Replacements in a nanobody against a PqqD family protein

The target was a PqqD family protein from Actinomycetes, possibly a single domain of it: MRVRRAPVLDEVVRGEEAVVLVQGQILRVSALAHSVRELTADWTDLGDLAVALAARHGEPEGDPVELLRAVVADLEAAGLVETESPSQP

The starting nanobody, numbered sequentially along its chain, was: QVQLQESGGGLVQAGGSLRLSCAASGGTSRIIVMGWFRQAPGKEREFVAASNRWNGRTYYADSVRGRFTISRDNAKNTVYLEMNSLKPEDTAVYYCAAGTAFGTDVYDPDEYLFWGQGTQVTVSS

This is the structural model for those sequences.
Amino acid sequence: MRVRRAPVLDEVVRGEEAVVLVQGQILRVSALAHSVRELTADWTDLGDLAVALAARHGEPEGDPVELLRAVVADLEAAGLVETESPSQP
Amino acid sequence: QVQLQESGGGLVQAGGSLRLSCAASGGTSRIIVMGWFRQAPGKEREFVAASNRWNGRTYYADSVRGRFTISRDNAKNTVYLEMNSLKPEDTAVYYCAAGTAFGTDVYDPDEYLFWGQGTQVTVSS
Repeated sequence: MRVRRAPVLDEVVRGEEAVVLVQGQILRVSALAHSVRELTADWTDLGDLAVALAARHGEPEGDPVELLRAVVADLEAAGLVETESPSQP
Repeated sequence: QVQLQESGGGLVQAGGSLRLSCAASGGTSRIIVMGWFRQAPGKEREFVAASNRWNGRTYYADSVRGRFTISRDNAKNTVYLEMNSLKPEDTAVYYCAAGTAFGTDVYDPDEYLFWGQGTQVTVSS
């Protein structure tokens, strides 16, 4: 799976966090979610993204790829990132 | 759907101890922060403690620091609040709350997406 940040109408960055205007909504994103967008200007492998996030934010307890997949799914549903994965017919 | 279930509330005398539990189920990989808030009658809901699973940090309100301890069992998706040296002013309904990648301020209840139903803690003098 690869992840790329989606275009948004507006974004205001405050420290490590952001407020984003997307799909007619104002969303506050955590430092973690903001980092996901910063690190995915281009298509980025999920595993590589997990490593880069751990370097910035420390290693999570549990499976970092599983946690990141859930974060990415939430961000994708909100229109903040796009995902690309090989699909099986 | 994330669901939170609190337990452990009750009546205790001043100086006593209680341990609250909050078990999370359904989509728990989405949970980045788990915390406790409390609300006394006629007051706004106030922050008590929180635990962030990604950075490992714990957070406490000044009024409970040194008396309350938050801990986490990630295998059980459960957070605990150990409350010691309880005072009558700790009397409140205690709510478990969970946040995702949205929201940024662990102290602000509006940043938490999922809430339990609350458990009453009553501290008698």

All structures and outcomes here were computed predictions, and none was checked by experiment.

Trial 1. Carrying W54I, the binder was predicted to be impaired in binding relative to the starting design, the first reference. In CDR2, Trp54 had packed against the target's Leu32, Leu53, Pro60 and Leu67 and hydrogen-bonded to the backbone of Gly58. The variant could not be placed reliably. Isoleucine is hydrophobic too, but it probably covered too little of this patch, and it has no side-chain hydrogen-bond donor. Trp54 stayed.

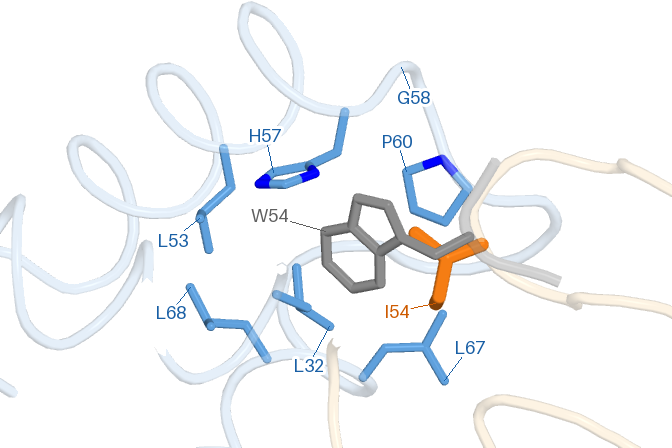
W54I laid onto the earlier pose, with the old side chain gray, the new one orange, and target residues including Leu32, Pro60 and Leu67 blue. Dashes in these pictures mark polar contacts in a single prediction; the text follows the consensus of the predictions, so the two can differ.

Trial 2. With G103L in CDR3, the binder was expected to bind the target more readily. Gly103 had formed backbone hydrogen bonds with the target's Arg28 and Ser30, whereas Leu103 only grazed Ser30. The binder's Ala101 also lost its backbone-to-backbone bond with Ser30, while its Arg72 gained a salt bridge to the target's Glu61. These mixed changes did not readily explain the gain. The variant became the reference.

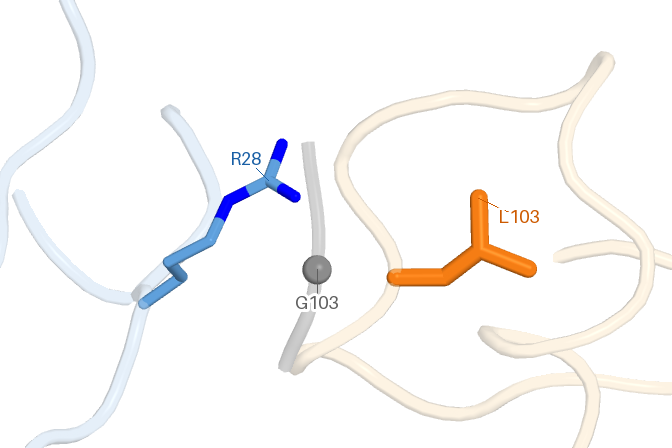
G103L beside the target's Arg28.

Trial 3. Binding strength for the R30H, R53S, T100V variant was predicted to be far lower than for the reference. In the binder, Arg30 of CDR1 had formed a salt bridge with the target's Asp74, which Thr100 of CDR3 brushed. Arg53 of CDR2 had hydrogen-bonded to the target's Glu61 backbone and lain against Leu67. No dependable pose emerged. Losing both arginines may have hurt near these acidic residues, but the effects could not be separated, and all were discarded.

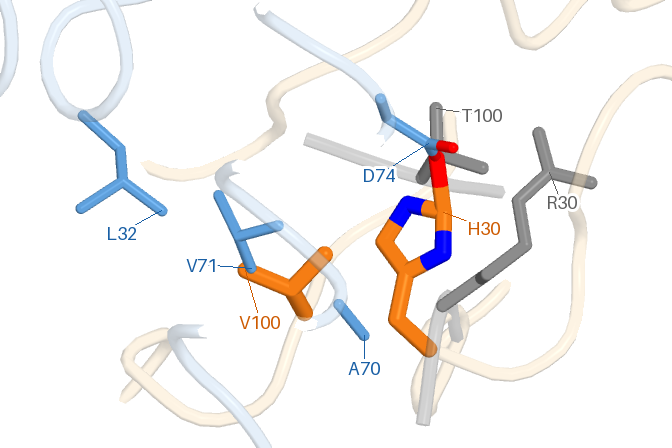
R30H and T100V near the target's Ala70, Val71 and Asp74.

Trial 4. Against the reference, T104V with L113A was computed to bind more strongly. Both sat in CDR3. Thr104 had rested on the target's Glu17, Arg28, Val29 and Ser30 and hydrogen-bonded to Arg28. Valine, similar in shape but nonpolar, gave up that bond and the Ser30 contact, while the binder's Ala101 regained its backbone pairing with Ser30. Position 113 had no lasting target contact either way. Neither replacement could be credited alone, and both entered the reference.

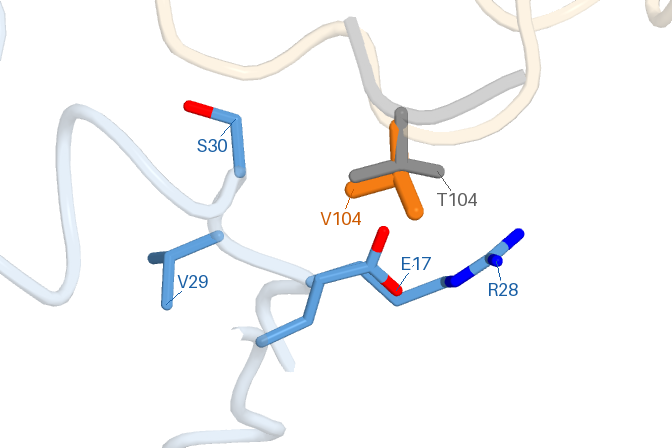
T104V with the target's Glu17, Arg28, Val29 and Ser30.

Trial 5. For R53Y with N55T, both in CDR2, the predicted binding outlook was strongly negative. Tyr53 merely skimmed the target's Pro60 and Glu61, losing the arginine's bonds to Glu61 and its packing on Leu67. Thr55 lost the asparagine's faint contact with the target's His57. The binder's Ile32 now met the target's Val71, and Trp54 bonded to the Gly58 backbone, but this apparently did not compensate. The reference was retained.

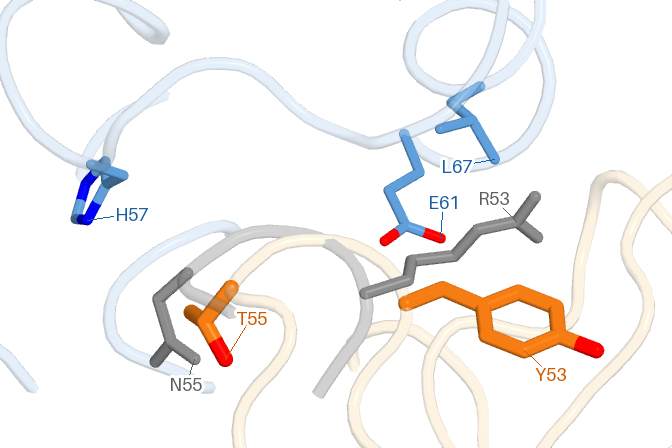
R53Y and N55T near the target's His57, Glu61 and Leu67.

Trial 6. The W54L mutant was expected to bind the target far less avidly than the reference. Trp54 had been lying on the target's Leu32, Leu53, Pro60 and Leu67, and with leucine the model found no convincing arrangement. Together with the isoleucine result, this suggested that hydrophobicity alone was insufficient and that the broad indole ring mattered. The replacement was dropped.

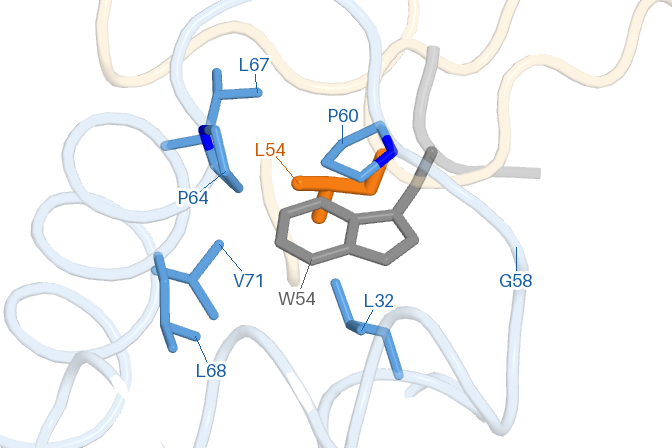
W54L among the target's Leu32, Pro60, Leu67 and Val71.

Trial 7. Carrying F102L in CDR3, the binder was modelled as improved in binding over the reference. Phe102 had touched the target's Val29, Asp74, Leu75, Ala78 and Leu80, whereas Leu102 packed only on Ala78. The binder's Thr100 settled onto Asp74 and its Val104 moved from Glu17 to Ser30, while Ala101 again lost its backbone pairing with Ser30. A smaller hydrophobic side chain may have let the loop sit more comfortably, although the contacts did not establish this. Leu102 was carried forward.

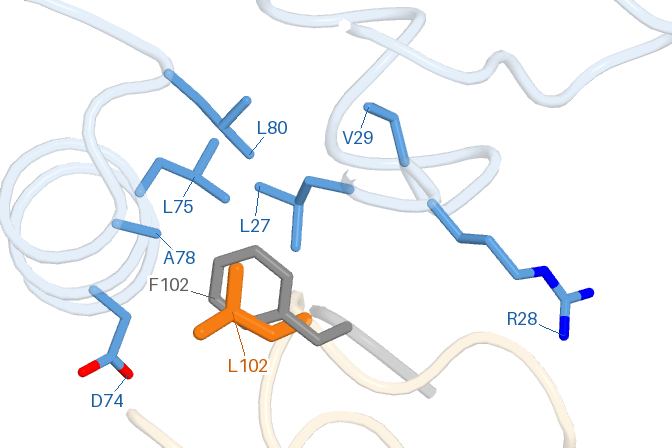
F102L with the target's Val29, Leu75, Ala78 and Leu80.

Trial 8. Given R53M, the binder was predicted to bind the target much less readily. The binder's Arg53 had packed on the target's Leu67, but methionine held no stable contact. A renewed salt bridge from the binder's Arg72 to the target's Glu61 did not rescue it. Since methionine is also long and flexible, arginine's charge or extra reach was probably what counted. Arg53 remained.

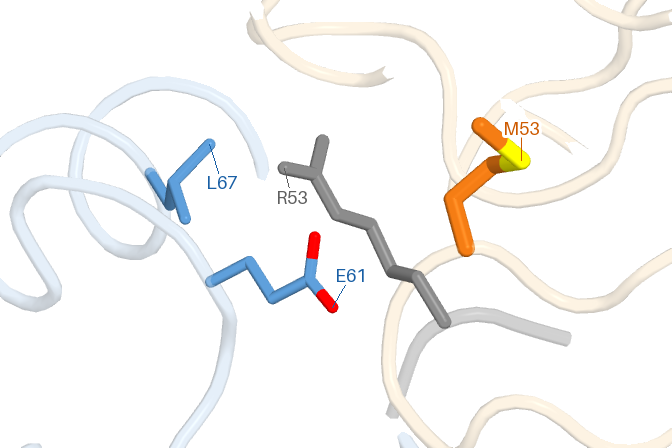
R53M beside the target's Glu61 and Leu67.

Trial 9. Computed binding strength for the S29Y, R30G, I32P variant was far below that of the reference. These CDR1 residues had all faced one target helix: Ser29 lay on Leu67, Arg30 paired with Asp74, and Ile32 touched Val71 as well as the target's nearby Leu32. The variant had no trustworthy pose. Glycine removed the charge, and tyrosine or proline could have disturbed the loop, so the cause stayed uncertain. None was kept.

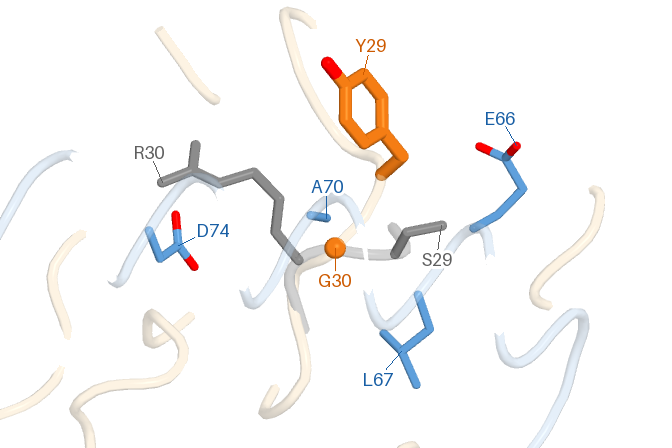
S29Y and R30G near the target's Glu66, Leu67, Ala70 and Asp74.

Trial 10. Compared with the reference, W54H with T100Y gave much weaker predicted binding. The binder's Trp54 had covered the target's Leu32, His57, Pro60 and Leu67, and its Thr100 had rested on Asp74. The complex could not be modelled with confidence. Histidine is smaller and more polar than tryptophan, and tyrosine much bulkier than threonine, so either might have spoiled the fit. Both were set aside.

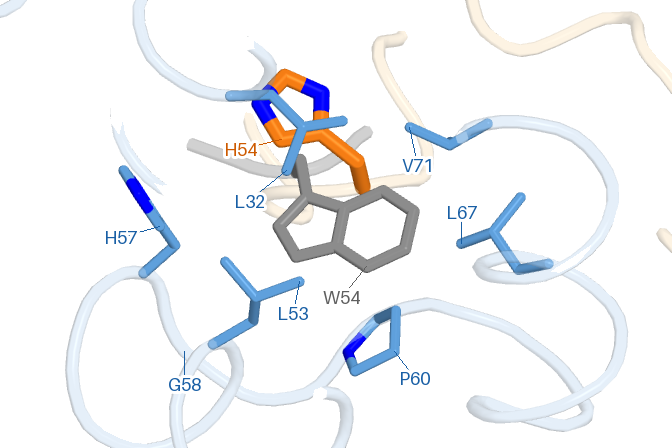
W54H with the target's Leu32, His57, Pro60 and Leu67.

Trial 11. For I32F in CDR1, the modelled binding outlook was sharply negative. Phenylalanine touched the same target residues as isoleucine, Leu32 and Val71, and the binder's Trp54 even gained a hydrogen bond to the target's Gly58 backbone. The contacts therefore did not account for the loss. One possibility was that the ring was too bulky for this site. The reference stood.

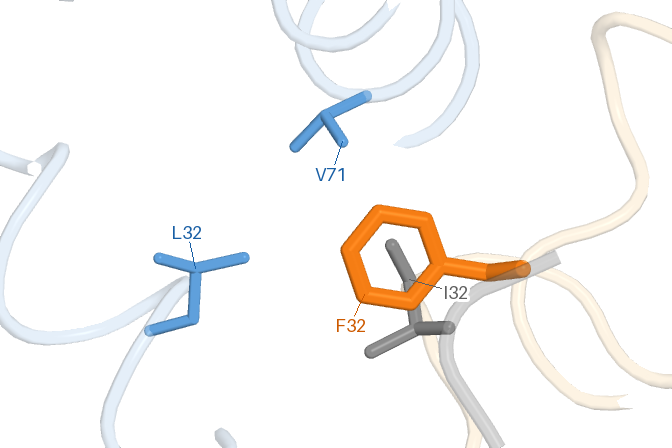
I32F against the target's Leu32 and Val71.

Trial 12. The R30N, A101H mutant was expected to bind far less avidly than the reference. The binder's Arg30 had supplied the salt bridge to the target's Asp74, while Ala101 of CDR3 had bonded through its backbone to the target's Ser30 and packed on Val71. No credible pose was obtained. Asparagine cannot form a salt bridge, and histidine may have crowded a spot suited to a small residue. Neither was adopted.

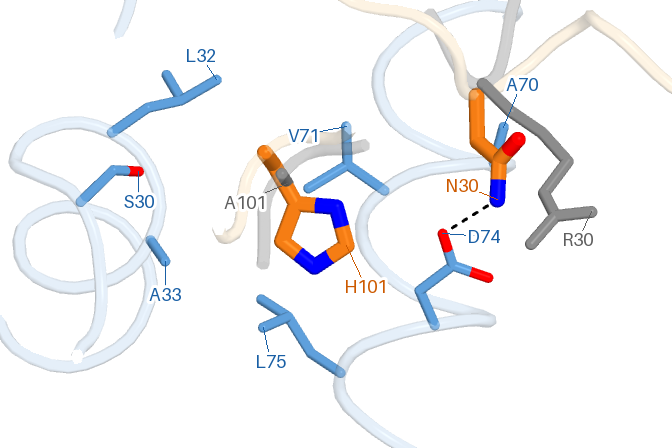
A101H and R30N near the target's Ser30, Val71 and Asp74.

Trial 13. Carrying S29H, I32E and W54F, the binder was predicted to be severely impaired in binding. Its Ser29 had touched the target's Leu67, its Ile32 the target's Leu32 and Val71, and its Trp54 the patch around Pro60. The variant's position on the target was unresolved. A charged glutamate against nonpolar residues was a plausible liability, so this was no clean test of phenylalanine at 54. The reference was unchanged.

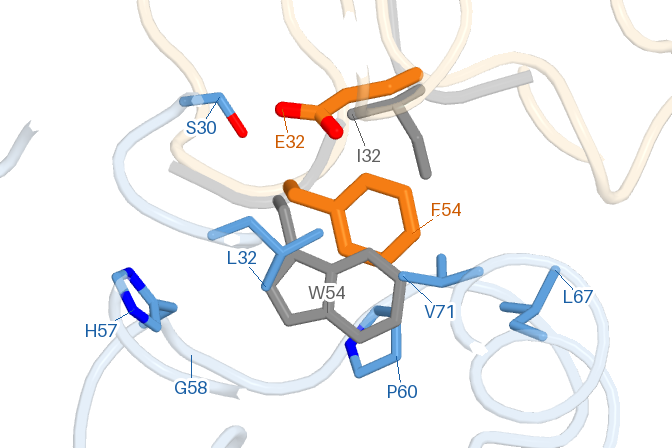
W54F and I32E with the target's Leu32, Pro60, Leu67 and Val71.

Trial 14. With W54D, the binder was computed to bind the target much less readily. Where tryptophan had packed on the target's Leu32, His57, Pro60 and Leu67, aspartate made only glancing contact with Leu32 and His57. A short, charged side chain presumably left this largely hydrophobic surface uncovered, consistent with the other smaller residues tried here. Trp54 was kept.

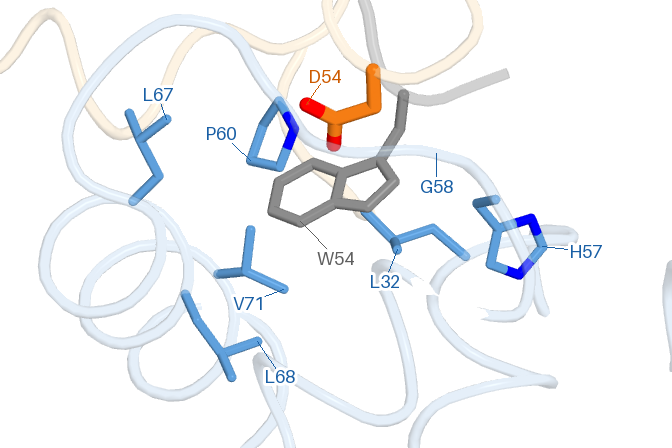
W54D near the target's Leu32, His57, Pro60 and Leu67.

Trial 15. Predicted binding strength for the S29T, T100R, L102V variant fell far short of the reference. The binder's Ser29, Thr100 and Leu102 had packed on the target's Leu67, Asp74 and Ala78, respectively. Arginine near an aspartate might look attractive, but no reliable pose appeared, so there was no evidence of a new salt bridge. Valine may also have been too short at 102. The set was rejected.

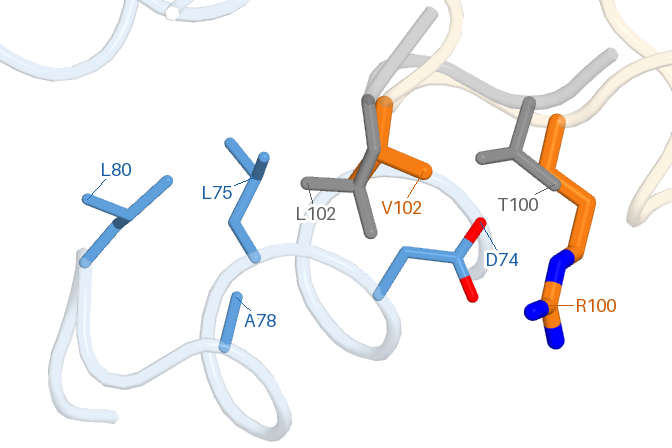
L102V and T100R near the target's Asp74, Leu75, Ala78 and Leu80.

Trial 16. Set against the reference, S29T with L102S was predicted to bind far more weakly. The binder's Ser29 had met the target's Leu67 and its Leu102 the target's Ala78, but the variant again could not be positioned with confidence. Like the previous trial, this one combined Thr29 with a shorter residue at 102, so either could have been responsible. Neither was carried forward.

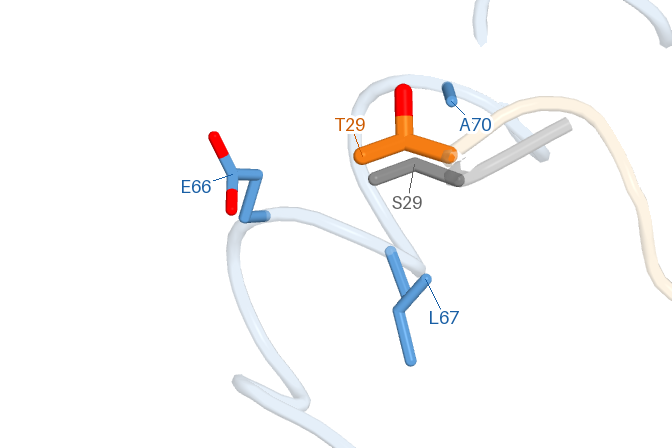
S29T beside the target's Glu66, Leu67 and Ala70.

Trial 17. For S29P, I32V and A101G together, the computed binding outlook was positive. The binder's Pro29 added contact with the target's Glu66 to that with Leu67. Its Val32 still packed on the target's Leu32, and Gly101 kept the backbone bond to Ser30, although both lost contact with Val71. Proline may have steadied CDR1, and the smaller side chains may have eased crowding, but no replacement was isolated. This became the reference.

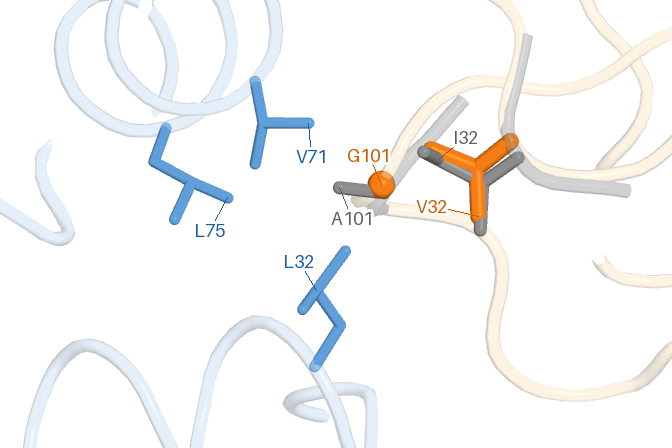
A101G and I32V with the target's Leu32, Val71 and Leu75.

Trial 18. The P29S, V104T mutant, which restored two starting residues, was expected to bind much less avidly than the reference. The binder's Ser29 only brushed the target's Glu66, Leu67 and Ala70, losing proline's closer packing. Thr104 kept valine's contacts with the target's Arg28 and Ser30 and added Val29. The contacts hinted at position 29 as the cause, but the two reversions were not separated. Both were discarded.

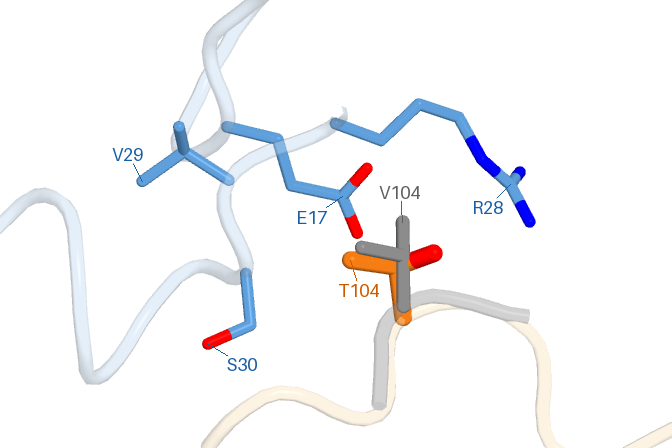
V104T with the target's Glu17, Arg28, Val29 and Ser30.

The best design was that of trial 17, carrying S29P, I32V, A101G, F102L, G103L, T104V and L113A. It had a confidently modelled interface and was predicted to bind far better than the starting nanobody.

Its sequence was: QVQLQESGGGLVQAGGSLRLSCAASGGTPRIVVMGWFRQAPGKEREFVAASNRWNGRTYYADSVRGRFTISRDNAKNTVYLEMNSLKPEDTAVYYCAAGTGLLVDVYDPDEYAFWGQGTQVTVSS

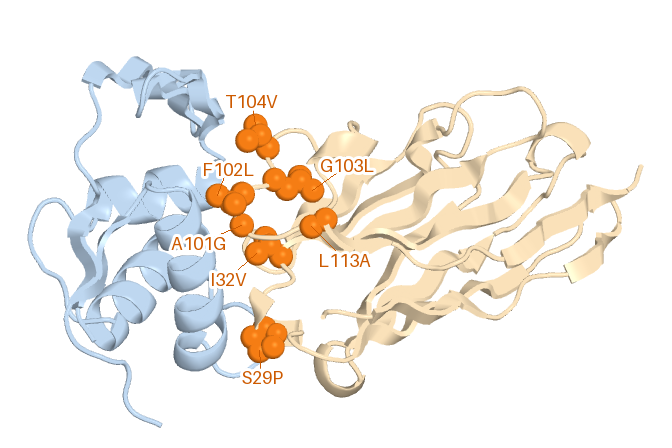
The whole final complex, with the target pale blue, the binder pale orange and side chains that differ from the start as orange spheres.

Above all, the predictions favored tryptophan at binder position 54, which finally covered the target's Leu32, Leu53, Pro60, Leu67, Leu68 and Val71. They also favored arginine at 53, against the target's Leu67. Around these, they preferred modest nonpolar side chains: Pro29 on the target's Glu66 and Leu67, Val32 on its Leu32, Leu102 on its Leu75 and Ala78, and Val104 on its Arg28 and Ser30. Gly101 bonded to Ser30 through its backbone, and Thr100 rested on Asp74. Leucine was preferred over glycine at 103 for unclear reasons. Support for the residues at 29, 100, 101 and 104, and for valine at 32, came only from combined replacements.

Polar pairings completed the modelled interface. The binder's Arg30, Arg57 and Glu111 formed salt bridges with the target's Asp74, Glu16 and Arg28, respectively, and framework Asn74 hydrogen-bonded to the target's Glu61. Of these, only Arg30 was varied, always with other changes and always with a large predicted loss.

The predictions argued against smaller residues at 54, against giving up arginine at 53 or, less certainly, at 30, and against phenylalanine at 32 or 102. They favored a large ring on the target's broad hydrophobic patch, with compact side chains and complementary charges around it.